# Tuning a minibinder against NfuA

The target was NfuA, an Fe/S biogenesis protein from Ruthia magnifica subsp. Calyptogena magnifica, and the starting design was an 85-residue minibinder.

Target sequence: MFDITDEAKVYVADLFAQQDEKDLGLKVDVEKAGTPAAVVTFNFCFPKELSKTYKKFEYEGFYAYIDELNFEYLKDSEVALKDAGTGKKLTITAPNTKGKEPKEDAPLEEKIKYVIAANINPGLASHGGFVELVEITKHMDVILNFGGGCQGCSSVKSTLEQGVEAQLKMSFPEIKSVRDVTDHSNTDNAYI

Starting design: GLEKELKKFSREVIDAALSLKGEERKKEVERLAEEFKKKLEKEGLKASFTSLETGDEYGNFFVDVKKDNRKIRLGLFIVPDDDDN

In silico complex, binder last:
Amino acid sequence: MFDITDEAKVYVADLFAQQDEKDLGLKVDVEKAGTPAAVVTFNFCFPKELSKTYKKFEYEGFYAYIDELNFEYLKDSEVALKDAGTGKKLTITAPNTKGKEPKEDAPLEEKIKYVIAANINPGLASHGGFVELVEITKHMDVILNFGGGCQGCSSVKSTLEQGVEAQLKMSFPEIKSVRDVTDHSNTDNAYI
Amino acid sequence: GLEKELKKFSREVIDAALSLKGEERKKEVERLAEEFKKKLEKEGLKASFTSLETGDEYGNFFVDVKKDNRKIRLGLFIVPDDDDN
């Protein structure tokens, strides 16, 4: 599933050998998996605190625990050990952590979800916000749910909607409009 | 306990590293580390940080915890892409 070089295995095993707690393992996660902002993390963990989706992998001198929900993102990855100034650092070659760009003939829904995750939501994160695809109508209207910090302020929301629509239309000229499904009557007066 | 506090601390450090950069990241991670130390001390555990290194692309954080005469060394890593490929 993912691989670790011999040098990296020895380095990690030595870290676990430097302490007395035998119940510790190495949790391997992909933060923001399937987006360009994806980051691999390693954390010492107590396995009993992990969710049931974590699978256990045995190495000489330690166990690694990987969330099966991240297996596709860690496929064909390799952890290596590199020099970092006066010490060492772990690095990873991980061709799939950022997801796969859909093929040209993939469903439009799949292609739009990728662009949202890869290009749009990283930009919205500065506002604490995100969007998600709700539906694409037969008339090519894209319906989005604006969540998090994207709600509550009409001037911020309008600017974000214009930017998201421009980005989607640039990638998918067949889109006729982009609409927000989250505009409920109980928030209209807050904008005014 | 140590197990729950480590889980919480790890989440907080990762969130800080993903949302902050440079000096702001360093300051926030240091603040979180001091809070973690204080929480452990309330439970009779002693903690000290032996390395708190962070750059734009990576982070290596090591925490030593003493529990009943036992030394526990905890590691947290932001693992950067290998750009030599």
């Amino acid at each position: 599933m993912f691989d670790i070089t011999d040098e990296a295995k020895v380095y990690v095993a030595d870290l676990f050998a430097q302490q007395d707690e035998k119940d510790l393992g190495l949790k391997v996660d992909v933060e923001k998996a399937g987006t360009p902002a994806a980051v691999v993390t390693f954390n010492f963990c107590f396995p009993k605190e992990l969710s049931k989706t974590y699978k256990k992998f045995e190495y000489e001198g330690f166990y690694a625990y990987i969330d099966e929900l991240n297996f596709e993102y860690l496929k064909d990855s390799e952890v290596a050990l590199k020099d970092a100034g006066t010490g060492k650092k772990l690095t990873i070659t991980a061709p799939n952590t950022k997801g796969k760009e859909p093929k040209e003939d993939a469903p439009l829904e799949e292609k739009i979800k990728y662009v949202i995750a890869a290009n749009i939501n990283p930009g919205l994160a500065s506002h604490g916000g995100f969007v998600e695809l709700v539906e694409i109508t037969k008339h090519m209207d894209v319906i989005l749910n604006f969540g998090g910090g994207c709600q509550g302020c009409s001037s911020v929301k309008s600017t974000l909607e214009q930017g998201v629509e421009a980005q989607l239309k640039m990638s998918f000229p067949e889109i006729k409009s982009v609409r927000d499904v989250t505009d409920h009557s109980n928030t209209d007066n807050a904008y005014i | 306990g140590l197990e729950k506090e480590l889980k919480k601390f790890s989440r907080e450090v990762i969130d800080a590293a993903l949302s902050l950069k440079g000096e702001e990241r360093k300051k926030e991670v240091e603040r979180l580390a001091e809070e973690f130390k204080k929480k452990l001390e309330k439970e009779g555990l002693k903690a000290s940080f032996t390395s708190l290194e962070t750059g734009d692309e990576y982070g290596n954080f090591f925490v030593d915890v003493k529990k009943d005469n036992r030394k526990i060394r905890l590691g947290l890593f932001i693992v950067p892409d290998d750009d030599d490929n």

The binder's third strand lay alongside a target strand, with binder G75, F77 and V79 making backbone hydrogen bonds to target F44, F42 and V40. Its first helix rested against target F46, E31 and V39, while its acidic tail reached target K82 and K98.

All structures and binding effects here were computed by a model, and none was measured. Each mutant was built on, and compared with, the best design so far: the incumbent.

## L76->S/D84->N

Binder L76, in the third strand, grazed target F42 and N43, and the tail's D84 formed a salt bridge with target K82. Computed binding went down sharply, so the starting design stayed.

S76 hydrogen-bonded to target N43, while N84 found no lasting partner. Either the lost bridge or serine's weaker preference for strands could have been responsible.

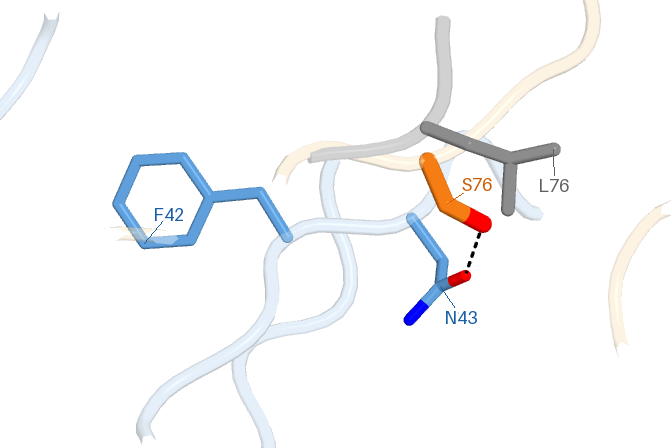
Binder L76->S, with the old side chain in gray, the new one in orange, and target F42 and N43 in blue. In every panel, a dashed line is a polar contact in that particular model; only those that persist from model to model count as bonds in the text.

## E3->M/D81->N

In the first helix, binder E3 lay against target F46, K48 and E49, pairing its charge with K48. The tail's D81 bridged to target K98. This mutant was a better predicted binder and became the incumbent.

Both salt bridges disappeared, but M3 kept the same neighbors, and N81 settled against target I92 and A94, hydrogen-bonding to the latter's backbone. Neutral side chains may have suited these partly nonpolar surfaces, though neither mutation was tested alone.

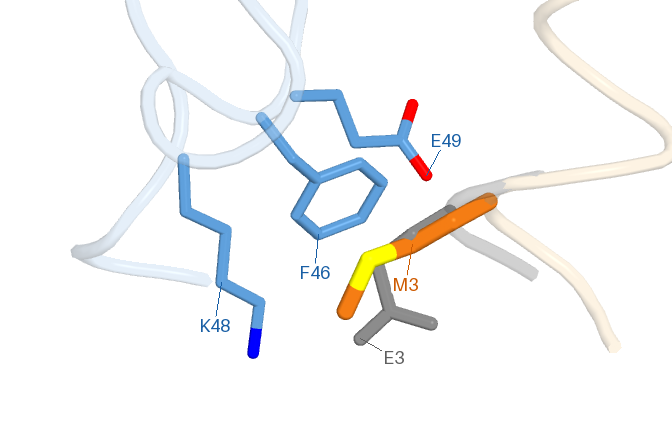
Binder E3->M beside target F46, K48 and E49.

## V79->L/D82->E

Binder V79 sat among target V40, T41, F42, T91 and I92, while the tail's D82 bridged to target K82. Computed binding hardly moved, and the incumbent stayed.

The leucine reached target L90 and the target's own V79, and E82 exchanged its bridge for contact with target T91. Both positions kept their backbone hydrogen bonds, which may explain the tolerance.

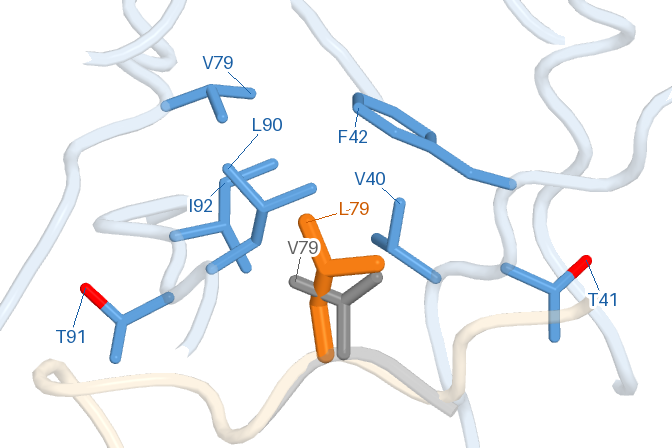
Binder V79->L among target V40, F42, V79, L90 and I92.

## K71->H/N81->W

Binder K71, in the third strand, bonded to target D20 through its backbone, and binder N81 touched target I92 and A94. By the model, the mutant was less likely to bind, and it was dropped.

H71 kept those bonds and added one to target Q18. W81 spread onto target V40, T97 and K98 but lost the hydrogen bond to A94. The contacts alone did not explain the decline.

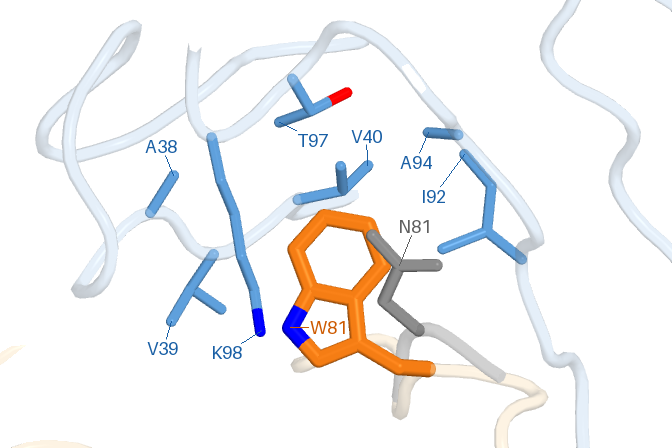
Binder N81->W near target V40, I92, A94, T97 and K98.

## N69->R/L74->I

Binder N69, in a loop, brushed target D20, and the third strand's L74 touched target L24 and F44. Predicted binding was about level, so neither mutation was kept.

R69 made no steady contact, and I74 retained only target L24. Apparently either branched hydrophobic residue could serve there.

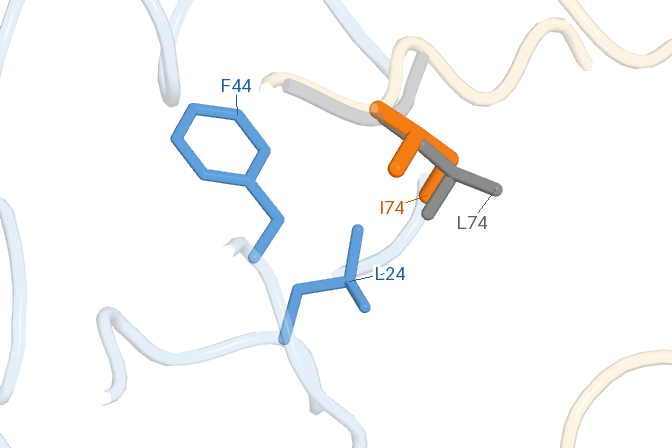
Binder L74->I beside target L24 and F44.

## N81->M/D82->L

In the binder's tail, N81 hydrogen-bonded to target A94 and D82 paired with target K82. The result was a poorer predicted binder, leaving the incumbent in place.

M81 touched target V40, I92 and K98, and L82 lay against target K82 and T91. Greasy contacts probably failed to repay the loss of both polar interactions.

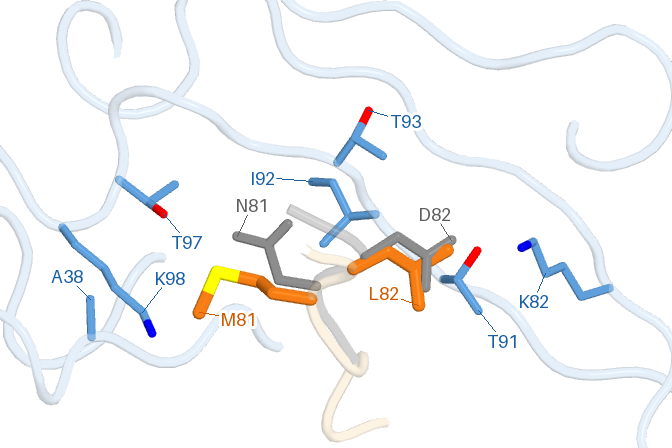
Binder N81->M/D82->L near target K82, T91, I92 and K98.

## G75->P/V79->L

Binder G75 and V79 paired backbone to backbone with target F44 and V40. The model rated this mutant far less likely to bind, and it was discarded.

L79 kept its backbone bond, but P75 lost the one to target F44. Proline lacks an amide hydrogen and fits poorly into paired strands. Since the leucine had been tolerated earlier, proline was the likelier cause.

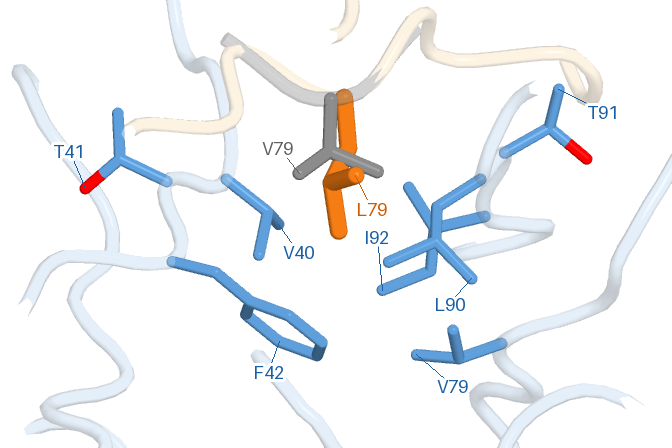
Binder V79->L with target V40, F42, L90 and I92.

## L18->Q/N81->D

Binder L18, in the first helix, leaned on target E31, K32 and V39, while binder N81 rested on target I92 and A94. Computed binding fell steeply, and the incumbent held.

Q18 traded its packing for a hydrogen bond to the backbone of target A37, and D81 returned to target K98. These polar links, competing with water, may have been worth less than the packing they replaced.

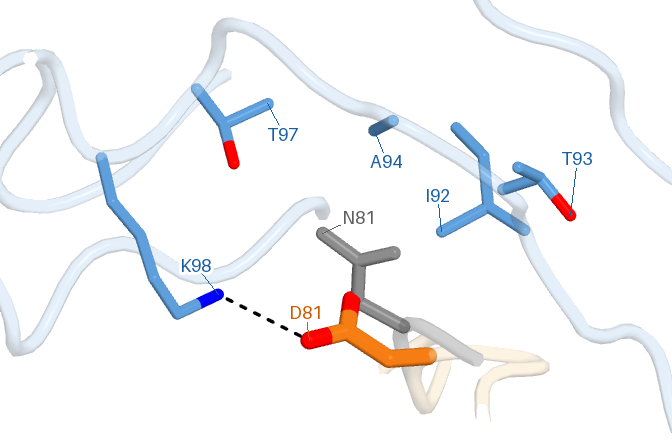
Binder N81->D near target I92, A94 and K98.

## L76->F/N81->D

In the incumbent, binder L76 pressed against target N43, and binder N81 bonded to target A94. This pair gave a much poorer predicted binder and was set aside.

F76 still touched target N43, while D81 again left target A94 for K98. Two large declines sharing aspartate cast suspicion on it, although its companion mutations could also have hurt.

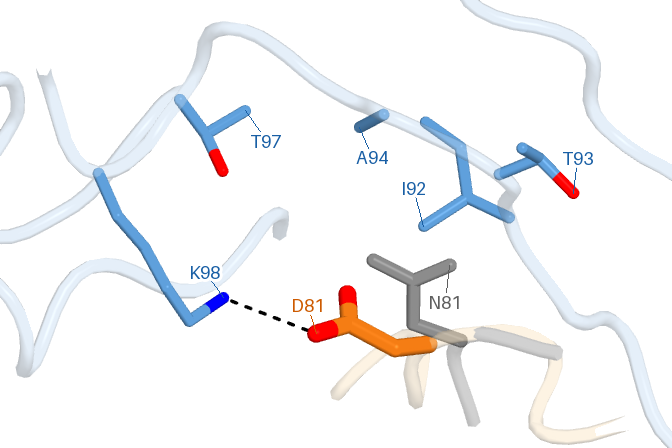
Binder N81->D alongside target I92, T93, A94, T97 and K98.

## V79->L/P80->E

Binder V79 nestled between target F42 and I92, and P80, at the start of the tail, touched target T91. Computed binding went down, so the incumbent remained.

L79 reached target L90, and E80 formed a salt bridge with target K89. Neither now touched target T91, a possible cost, but contacts also shifted elsewhere and the cause was unclear.

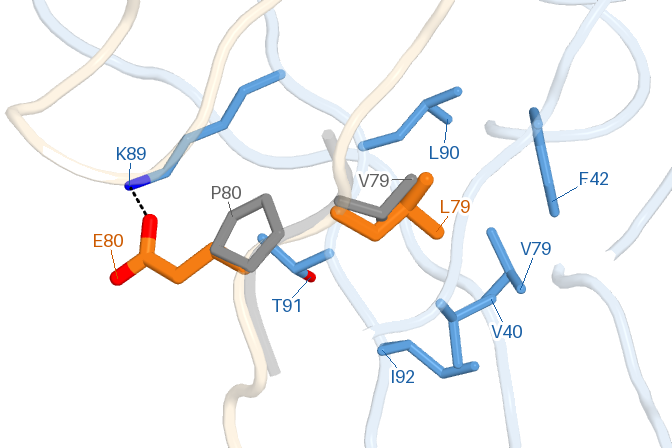
Binder V79->L/P80->E among target F42, K89, L90, T91 and I92.

## R70->H/N81->F

Binder R70, in the third strand, hydrogen-bonded to the backbone of target D20, as binder N81 did to target A94. By the model, the mutant was about as likely to bind, and it was not adopted.

H70 rested against target D20, and F81 covered a patch including target A38, V40, I92 and A94. That broader packing may have offset the lost hydrogen bonds.

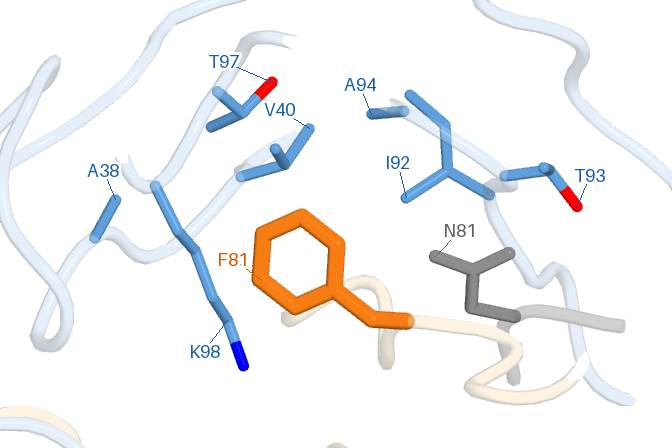
Binder N81->F near target A38, V40, I92, A94 and K98.

## L6->W/D82->E

Binder L6, in the first helix, touched target F46, and binder D82 bridged to target K82. Computed binding went up, and both mutations joined the incumbent.

W6 hydrogen-bonded to target N43 and the backbone of target F44. E82 kept the bridge this time while also touching target T91. Tryptophan's ring NH offers a donor that leucine lacks, and glutamate reaches farther than aspartate, so either could have helped.

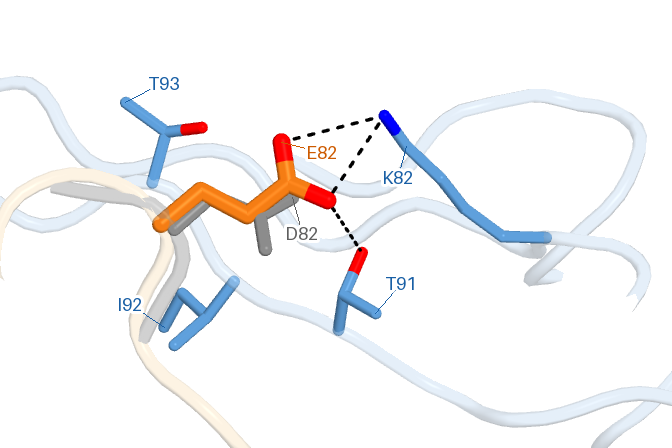
Binder D82->E beside target K82, T91, I92 and T93.

## R31->K/V79->L

Binder R31, in the second helix, had no steady target partner, while binder V79 touched a patch including target V40, F42 and T91. Predicted binding was essentially unchanged, and the incumbent stayed.

K31 also found no partner. L79 gained packing with target V79 and L90 but lost it with V40 and T91, apparently an even trade.

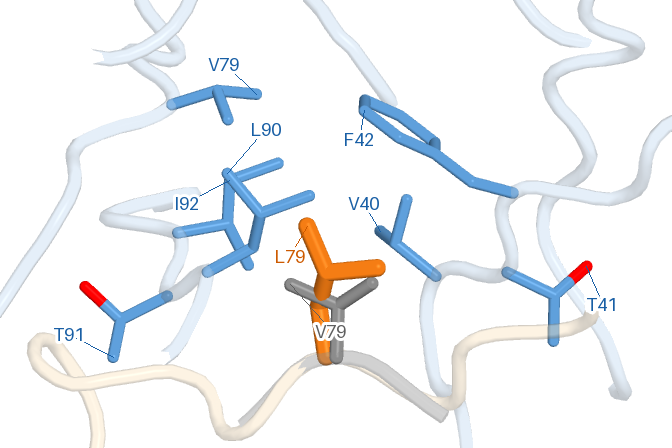
Binder V79->L surrounded by target T41, F42, V79, L90 and I92.

## F62->I/P80->E

Binder F62, in the second strand, touched target L15, and binder P80 lay against target T91. The mutant was a slightly better predicted binder and took over as incumbent.

I62 kept the contact with target L15, and E80 bridged to target K89. That bridge may have helped, but it had also appeared in a poorer mutant, so any benefit seemed to depend on context.

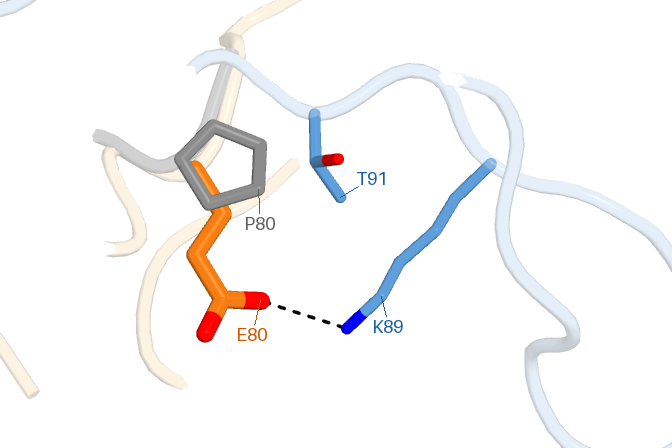
Binder P80->E near target K89 and T91, with the old binder laid onto the new pose.

## The resulting design

The best design overall carried E3->M/L6->W/F62->I/P80->E/D81->N/D82->E. It was a far better predicted binder than the start, with a confidently modelled interface.

Final sequence: GLMKEWKKFSREVIDAALSLKGEERKKEVERLAEEFKKKLEKEGLKASFTSLETGDEYGNFIVDVKKDNRKIRLGLFIVENEDDN

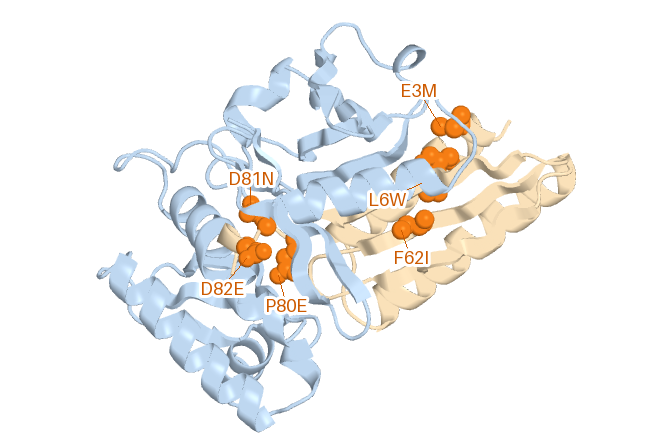
The whole final complex, with the target in pale blue, the binder in pale orange, and side chains that differ from the start as orange spheres.

## What NfuA wants from a binder

The predictions favored an unbroken strand pairing, with binder G75, F77 and V79 running along target F44, F42 and V40. Around it they favored hydrophobic binder residues: phenylalanine at 77, valine or leucine at 79, leucine at 18 and 76, and isoleucine or phenylalanine at 62. In the first helix, the preferred combination placed methionine at 3 against target F46 and tryptophan at 6 near target N43.

In the binder's tail, the model favored glutamates at 80 and 82, near target K89 and T91, with their backbones bonded to target I92. Between them it preferred neutral asparagine against target A94, with phenylalanine tolerated.

The predictions argued most against binder proline at 75, aspartate at 81, glutamine at 18, and serine or phenylalanine at 76, and also against making both 81 and 82 greasy. Because every mutation came paired with another, these single-position preferences remained inferences.